Biochemist: The target is a GYD domain superfamily protein: MYKNPLKIFSNIVWFVVLSKLTDEGAKTLKEKPERVKEVNKELESYGVRVVYQFVTFGEYDFVNIVEVDRPENLLRALIEINSRGSVRTTTLYAFPVDEAIKALKSQT

The starting minibinder is: SEAAIQETRAFIEGFQNQLRMLDRLRRSIKEALKDPPGGGRDDAESSLASVEAAMRDLQEMLDGLQRKLAALL

Predicted structure:
């Protein structure tokens, strides 16, 4: 008998947020690298929990794995953050791979 | 088996909840696109497409689980 693992699955939506710094954002980060943590606090105030955060090298500059219980709050947060002109974001719906495997096994 | 039925029902409920949450987000993005903020319009359009694609994929998963449940009953 499972513990109730699907309760988290049913109440949480995950996203991958890919961020590209603008020229202005890159200058700000170089001058004030602590700005990253301030943005994370702002995301938390919208109800967006940053579970993992990476600086990436290549087309994107940050990858954030986030959880929300009200995904419309992620939209509000990203509109605010993007409107500042420091970053452009692309957001992917994400689903935990172990839960996807379990669900696929249940189909067969 | 009773355990397989209960597990399948739990997955069905979980995917239904995911779809409901994504549908709220989809509607919120569509509303935002009617009066788009200057810095976020392209990202909102890309996010809408991603959410709609995810909803299609989740619906296919849900349909498979519902067929499995019917076979178990």
């Amino acid at each position: 008998m499972y513990k109730n693992p699907l309760k988290i699955f049913s109440n949480i939506v995950w996203f991958v947020v890919l961020s590209k710094l603008t020229d202005e954002g890159a200058k700000t980060l170089k001058e004030k690298p602590e700005r990253v943590k301030e943005v994370n606090k702002e995301l938390e105030s919208y109800g967006v929990r940053v579970v993992y955060q990476f600086v990436t090298f290549g087309e994107y500059d940050f990858v954030n794995i986030v959880e929300v219980d009200r995904p419309e709050n992620l939209l509000r947060a990203l509109i605010e953050i993007n409107s500042r002109g420091s970053v452009r974001t692309t957001t992917l719906y994400a689903f935990p791979v172990d839960e996807a495997i379990k669900a696929l096994k249940s189909q067969t | 088996s009773e355990a397989a039925i209960q597990e399948t029902r739990a997955f069905i409920e979980g995917f239904q909840n995911q779809l409901r949450m994504l549908d709220r987000l989809r509607r919120s993005i569509k509303e935002a696109l009617k009066d788009p903020p200057g810095g976020g319009r392209d990202d909102a359009e890309s996010s809408l497409a991603s959410v709609e694609a995810a909803m299609r994929d989740l619906q296919e998963m849900l349909d498979g689980l519902q067929r499995k449940l019917a076979a178990l009953l």

Structural biologist: All structures and binding effects here are computed predictions, not experimental measurements.

Biochemist: What do the binder mutations R24H and S46T do together?

Structural biologist: They are predicted to weaken binding. Arg24, in the binder's first helix, forms a salt bridge with target Glu72, while Ser46, in the second, only grazes target Thr90. The mutant cannot be placed reliably. Shorter, mostly neutral histidine probably sacrifices the bridge, but either mutation could be responsible.

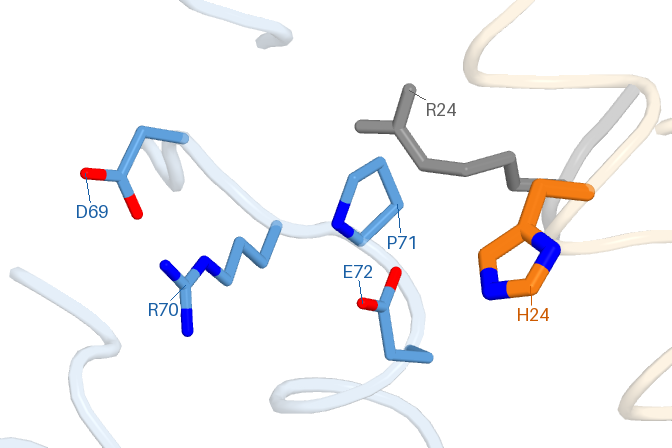
R24H near target Pro71 and Glu72, with the old side chain gray, the new one orange and target residues blue. These views use one predicted model apiece and draw its polar contacts as dashes; the text goes by what most predictions agree on, which may be fewer bonds.

Biochemist: What about Q18N in the first helix?

Structural biologist: It is computed to be unfavorable. Gln18 hydrogen-bonds to the target's Tyr93 and Ile12 backbone and rests against Phe95. The mutant's pose is uncertain, but asparagine, one carbon shorter, may not span those partners.

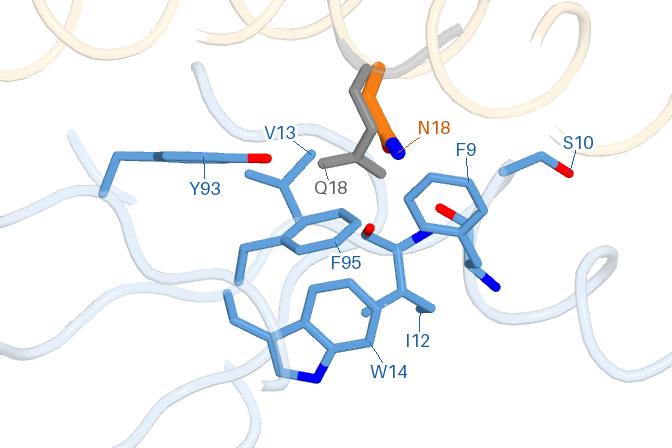
Q18N laid onto the earlier design's pose, with target Ile12, Tyr93 and Phe95.

Biochemist: And Q18K?

Structural biologist: This is also expected to be a weaker binder than the start, again without a dependable pose. Lysine has length, but it adds a charge and cannot accept hydrogen bonds, so the amide itself may matter.

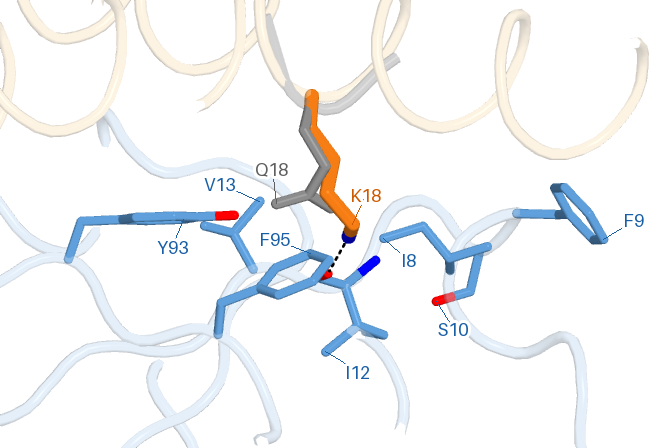
Q18K with target Ile12, Tyr93 and Phe95.

Biochemist: How does M21V fare, a turn further along?

Structural biologist: It is predicted to weaken binding. Met21 lies against target Asn11, Val13 and Pro71. Valine's contacts are unresolved, though a short, branched side chain plausibly cannot follow this surface as flexible methionine does.

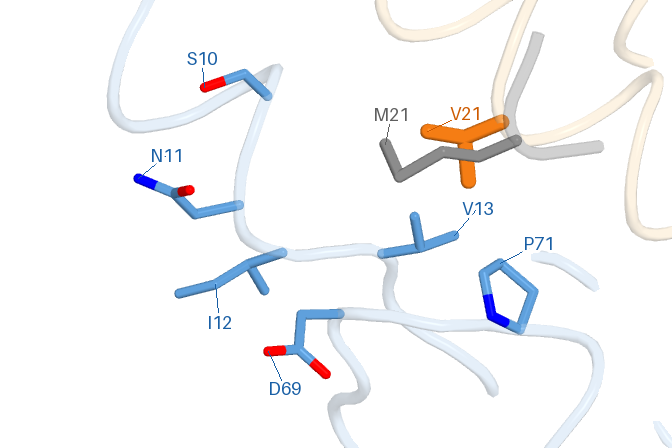
M21V with target Asn11, Val13 and Pro71.

Biochemist: What happens with M61Q in the second helix?

Structural biologist: That is computed to be unfavorable, so the start remains the running best. Met61 touches target Leu104 and makes a backbone hydrogen bond to target Gln107. No reliable pose emerges, but polar glutamine presumably suits the leucine less well.

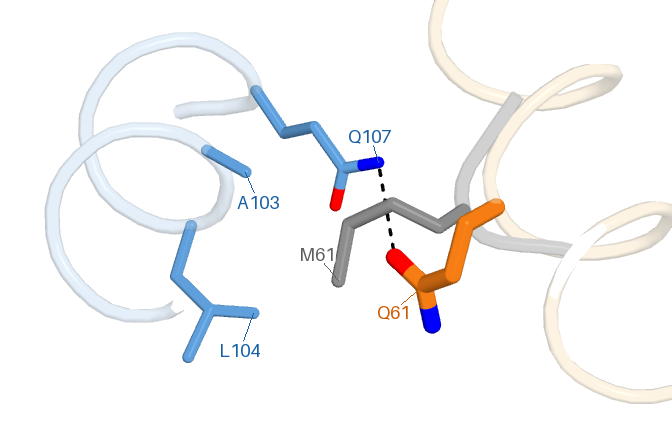
M61Q with target Ala103, Leu104 and Gln107.

Biochemist: And D43M, earlier in that helix?

Structural biologist: The modelled interface improves greatly, and this mutant becomes the running best. Asp43 forms a salt bridge with target Arg88, whereas Met43 settles against target Leu78, Ile79 and Asn82. Binder Met61 also gains contact with target Ala103. Covering a largely hydrophobic helical patch seems worth more than the charge pair.

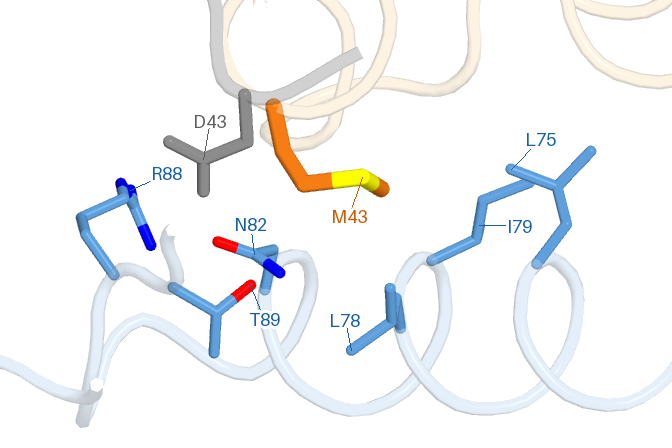
D43M with target Leu78, Ile79, Asn82 and Arg88.

Biochemist: With Met43 in place, what does S47F do?

Structural biologist: It is predicted to strengthen binding substantially and is carried forward. Ser47, a turn from Met43, only brushes target Thr91. Phenylalanine reaches the target's Phe15, Leu74, Leu75, Leu78 and Thr91, apparently filling a hydrophobic pocket between helix and strands that serine leaves empty.

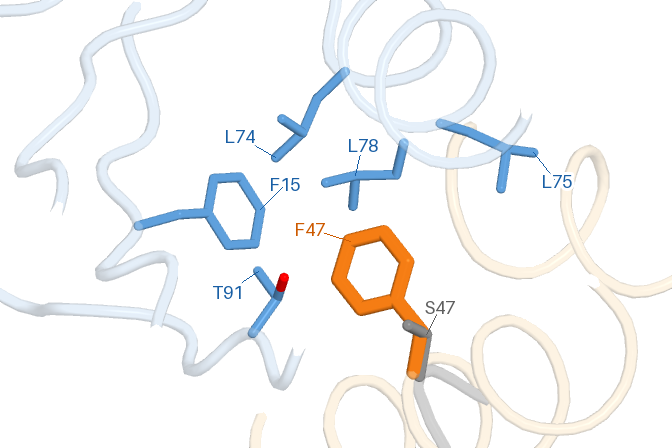
S47F with target Phe15, Leu74, Leu75, Leu78 and Thr91.

Biochemist: What does Q18W do on that background?

Structural biologist: The modelled interface deteriorates sharply. In the running best, Gln18 hydrogen-bonds to the target's Tyr93 and the backbones of Ile8 and Ile12. Tryptophan keeps the Ile12 bond and touches target Val13, Trp14 and Phe95, but loses the other bonds. Binder Phe11 also leaves target Glu99 and Ala103, suggesting that the bulky ring shifts the helix.

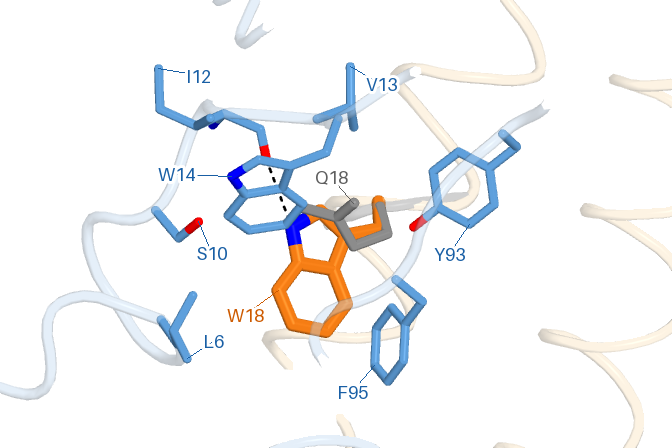
Q18W with target Ile12, Val13, Trp14, Tyr93 and Phe95.

Biochemist: How about L58V in the second helix?

Structural biologist: This mutant is expected to be a weaker binder. Leu58 spans target Tyr93 and Phe95, while valine reaches only Tyr93. Some first-helix contacts go too. Hydrophobic character alone seems insufficient without leucine's reach.

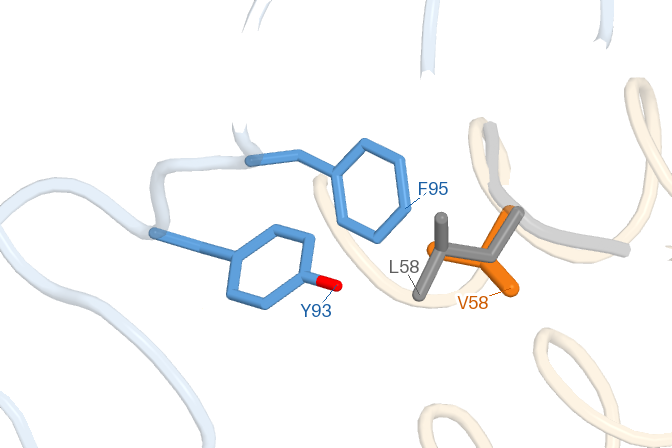
L58V with target Tyr93 and Phe95.

Biochemist: And L22Y together with L58I?

Structural biologist: The pair is computed to be highly unfavorable. Leu22, in the first helix, contacts target Phe15 and Tyr93, and tyrosine keeps these while adding Val13. Ile58, however, loses steady contact with the target. Branching nearer the backbone may spoil its fit to Tyr93 and Phe95, or the tyrosine may crowd the interface; the effects cannot be separated.

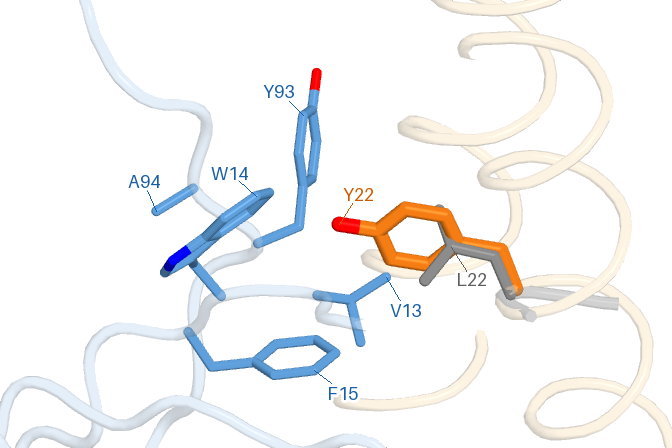
L22Y with target Val13, Phe15 and Tyr93.

Biochemist: What does M21Y give?

Structural biologist: It is predicted to weaken binding considerably. Met21 here touches target Asn11, Val13, Asp69 and Pro71. Tyrosine trades Asn11 for target Phe15 and a hydrogen bond to the target's Val68 backbone, but binder Phe11 and Phe15 lose contacts elsewhere. Taken with valine, this suggests that the site prefers a long, adaptable side chain.

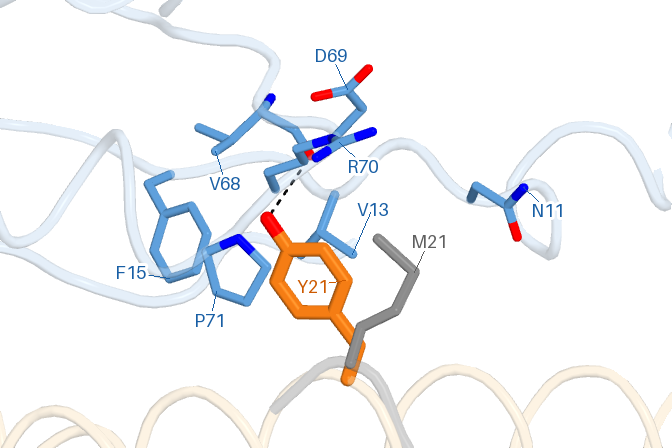
M21Y with target Asn11, Val13, Phe15, Val68 and Pro71.

Biochemist: What about the neighboring mutations N17Q and Q18R?

Structural biologist: The modelled interface deteriorates. Asn17 hydrogen-bonds to the target backbone at Ile8, Phe9 and Ser10, whereas the longer Gln17 only skims the surface. Arg18 bonds to the backbone of target Ile8 and Ser10 but loses the Ile12 and Tyr93 bonds. The original amides appear better matched, though neither mutation can be blamed alone.

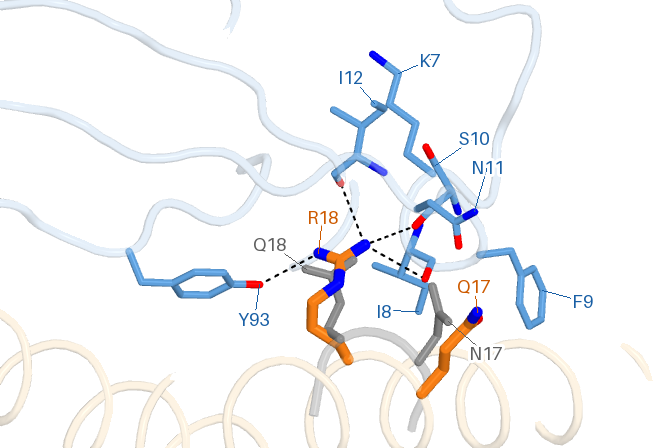
Q18R and N17Q with target Ile8, Phe9, Ser10, Ile12 and Tyr93.

Biochemist: And A10G with L22H, both in the first helix?

Structural biologist: That mutant is expected to be a much weaker binder. Ala10 lightly touches target Asn4 and Leu6, and glycine makes no lasting contact. His22 keeps target Tyr93 but loses target Phe15. Glycine may loosen the helix, and histidine may be too polar for this aromatic patch.

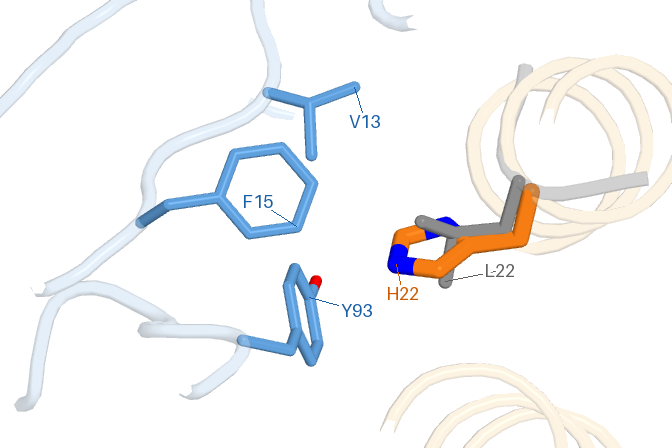
L22H with target Val13, Phe15 and Tyr93.

Biochemist: How does L65N fare, late in the second helix?

Structural biologist: It is computed to be unfavorable. Leu65 leans on target Gln107, while asparagine scarcely reaches target Ala103. Binder Asn17 and Gln18 also lose their bonds to target Ile8. Asparagine's poorer helix-forming tendency may contribute, but the local contacts do not explain those distant losses.

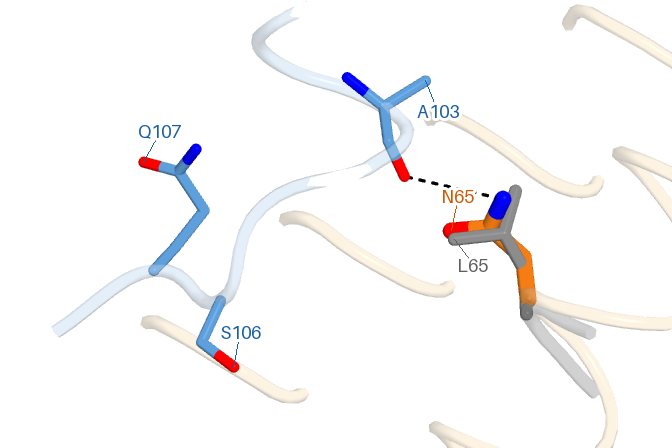
L65N with target Ala103, Ser106 and Gln107.

Biochemist: What do S46N and D57W do in the same helix?

Structural biologist: Together they are predicted to strengthen binding, giving a new running best. Neither Ser46 nor Asp57 holds a steady target contact. Asn46 hydrogen-bonds to the backbone of target Thr89 and Thr91 and touches Thr90, while Trp57 covers target Phe95 and Ala100. An amide suits exposed strand backbone and an indole suits a nonpolar surface, so either or both may help.

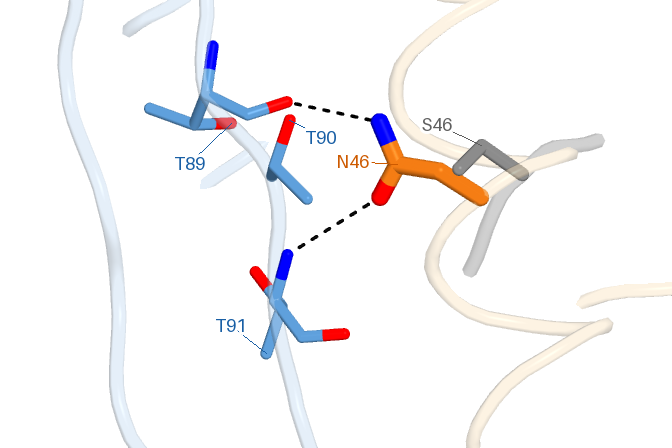
S46N with target Thr89, Thr90 and Thr91.

Biochemist: From there, what about L22I and L25K?

Structural biologist: The modelled interface deteriorates markedly. Leu22 sits against target Tyr93, which isoleucine hardly reaches. Leu25, a turn along, contacts target Phe15 and Pro71; lysine keeps Pro71 and bonds to the target's Asp69 backbone but leaves Phe15. The combined loss of aromatic packing probably outweighs that bond.

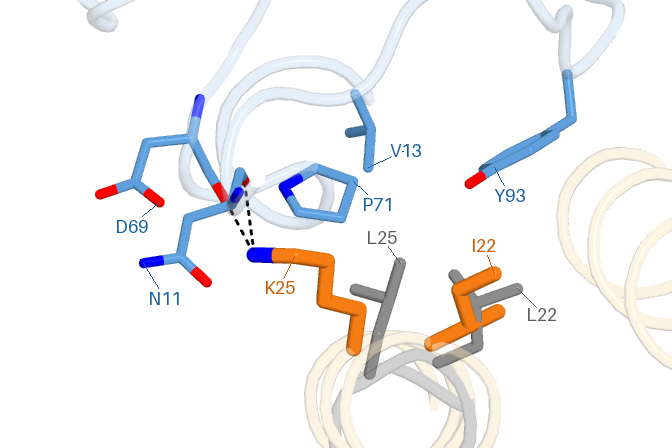
L25K and L22I, with the old binder laid onto the new pose, near target Asp69, Pro71 and Tyr93.

Biochemist: And F15D with A54V?

Structural biologist: They are computed to be strongly unfavorable. The binder's Phe15, in the first helix, nestles against target Ile8, Phe95 and Ala103, and aspartate retains none of this. In the second helix, Ala54 touches target Tyr93, and valine adds Phe95. Putting a charge by a hydrophobic patch is the likelier cause, although neither mutation is isolated.

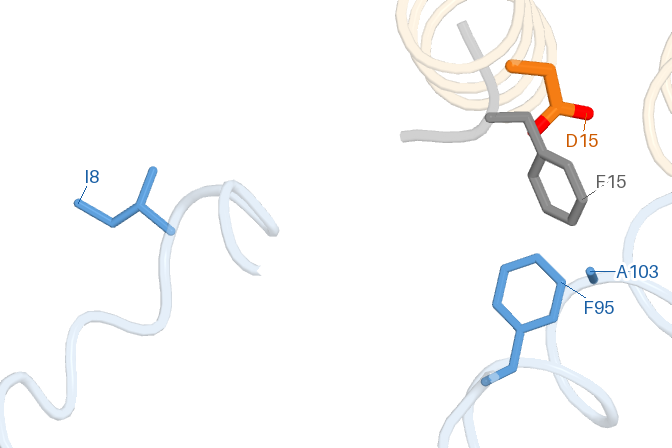
F15D with target Ile8, Phe95 and Ala103.

Biochemist: Which design comes out best overall?

Structural biologist: The one carrying D43M, S46N, S47F and D57W. Its interface is modelled with confidence, and it is expected to be a much stronger binder than the start.

Its sequence is: SEAAIQETRAFIEGFQNQLRMLDRLRRSIKEALKDPPGGGRDMAENFLASVEAAMRWLQEMLDGLQRKLAALL

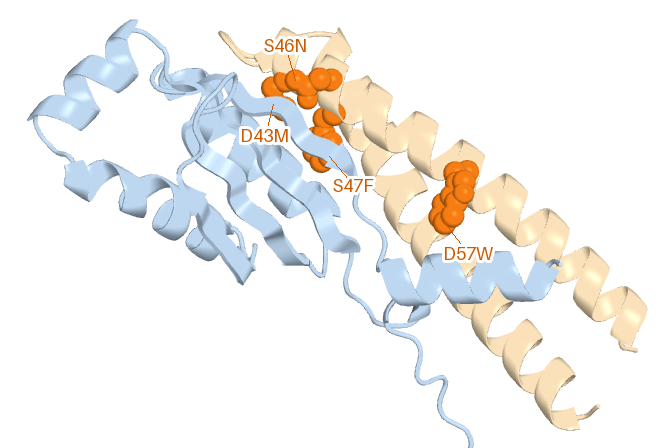
The whole final complex, with the target pale blue, the binder pale orange and side chains that differ from the start as orange spheres.

Biochemist: So what does this target want from a binder?

Structural biologist: Above all, the predictions favor large hydrophobic side chains in the second helix: methionine at 43 against target Leu78 and Ile79, and phenylalanine at 47 among target Phe15, Leu74, Leu75 and Leu78. Asparagine at 46 and tryptophan at 57 are favored as a pair. Leucine at 58 spans target Tyr93 and Phe95, and methionine at 61 and leucine at 65 do better than the polar replacements tried.

In the first helix, they favor glutamine at 18 for hydrogen bonding and flexible methionine at 21. Paired mutations suggest, less directly, keeping phenylalanine at 15 and leucines at 22 and 25 for packing, asparagine at 17 for the target's backbone, and arginine at 24 opposite target Glu72.

They disfavor shortening side chains that span several partners, placing polar or charged groups on hydrophobic patches, and putting bulky rings at 18 or 21, where new local contacts come with losses elsewhere.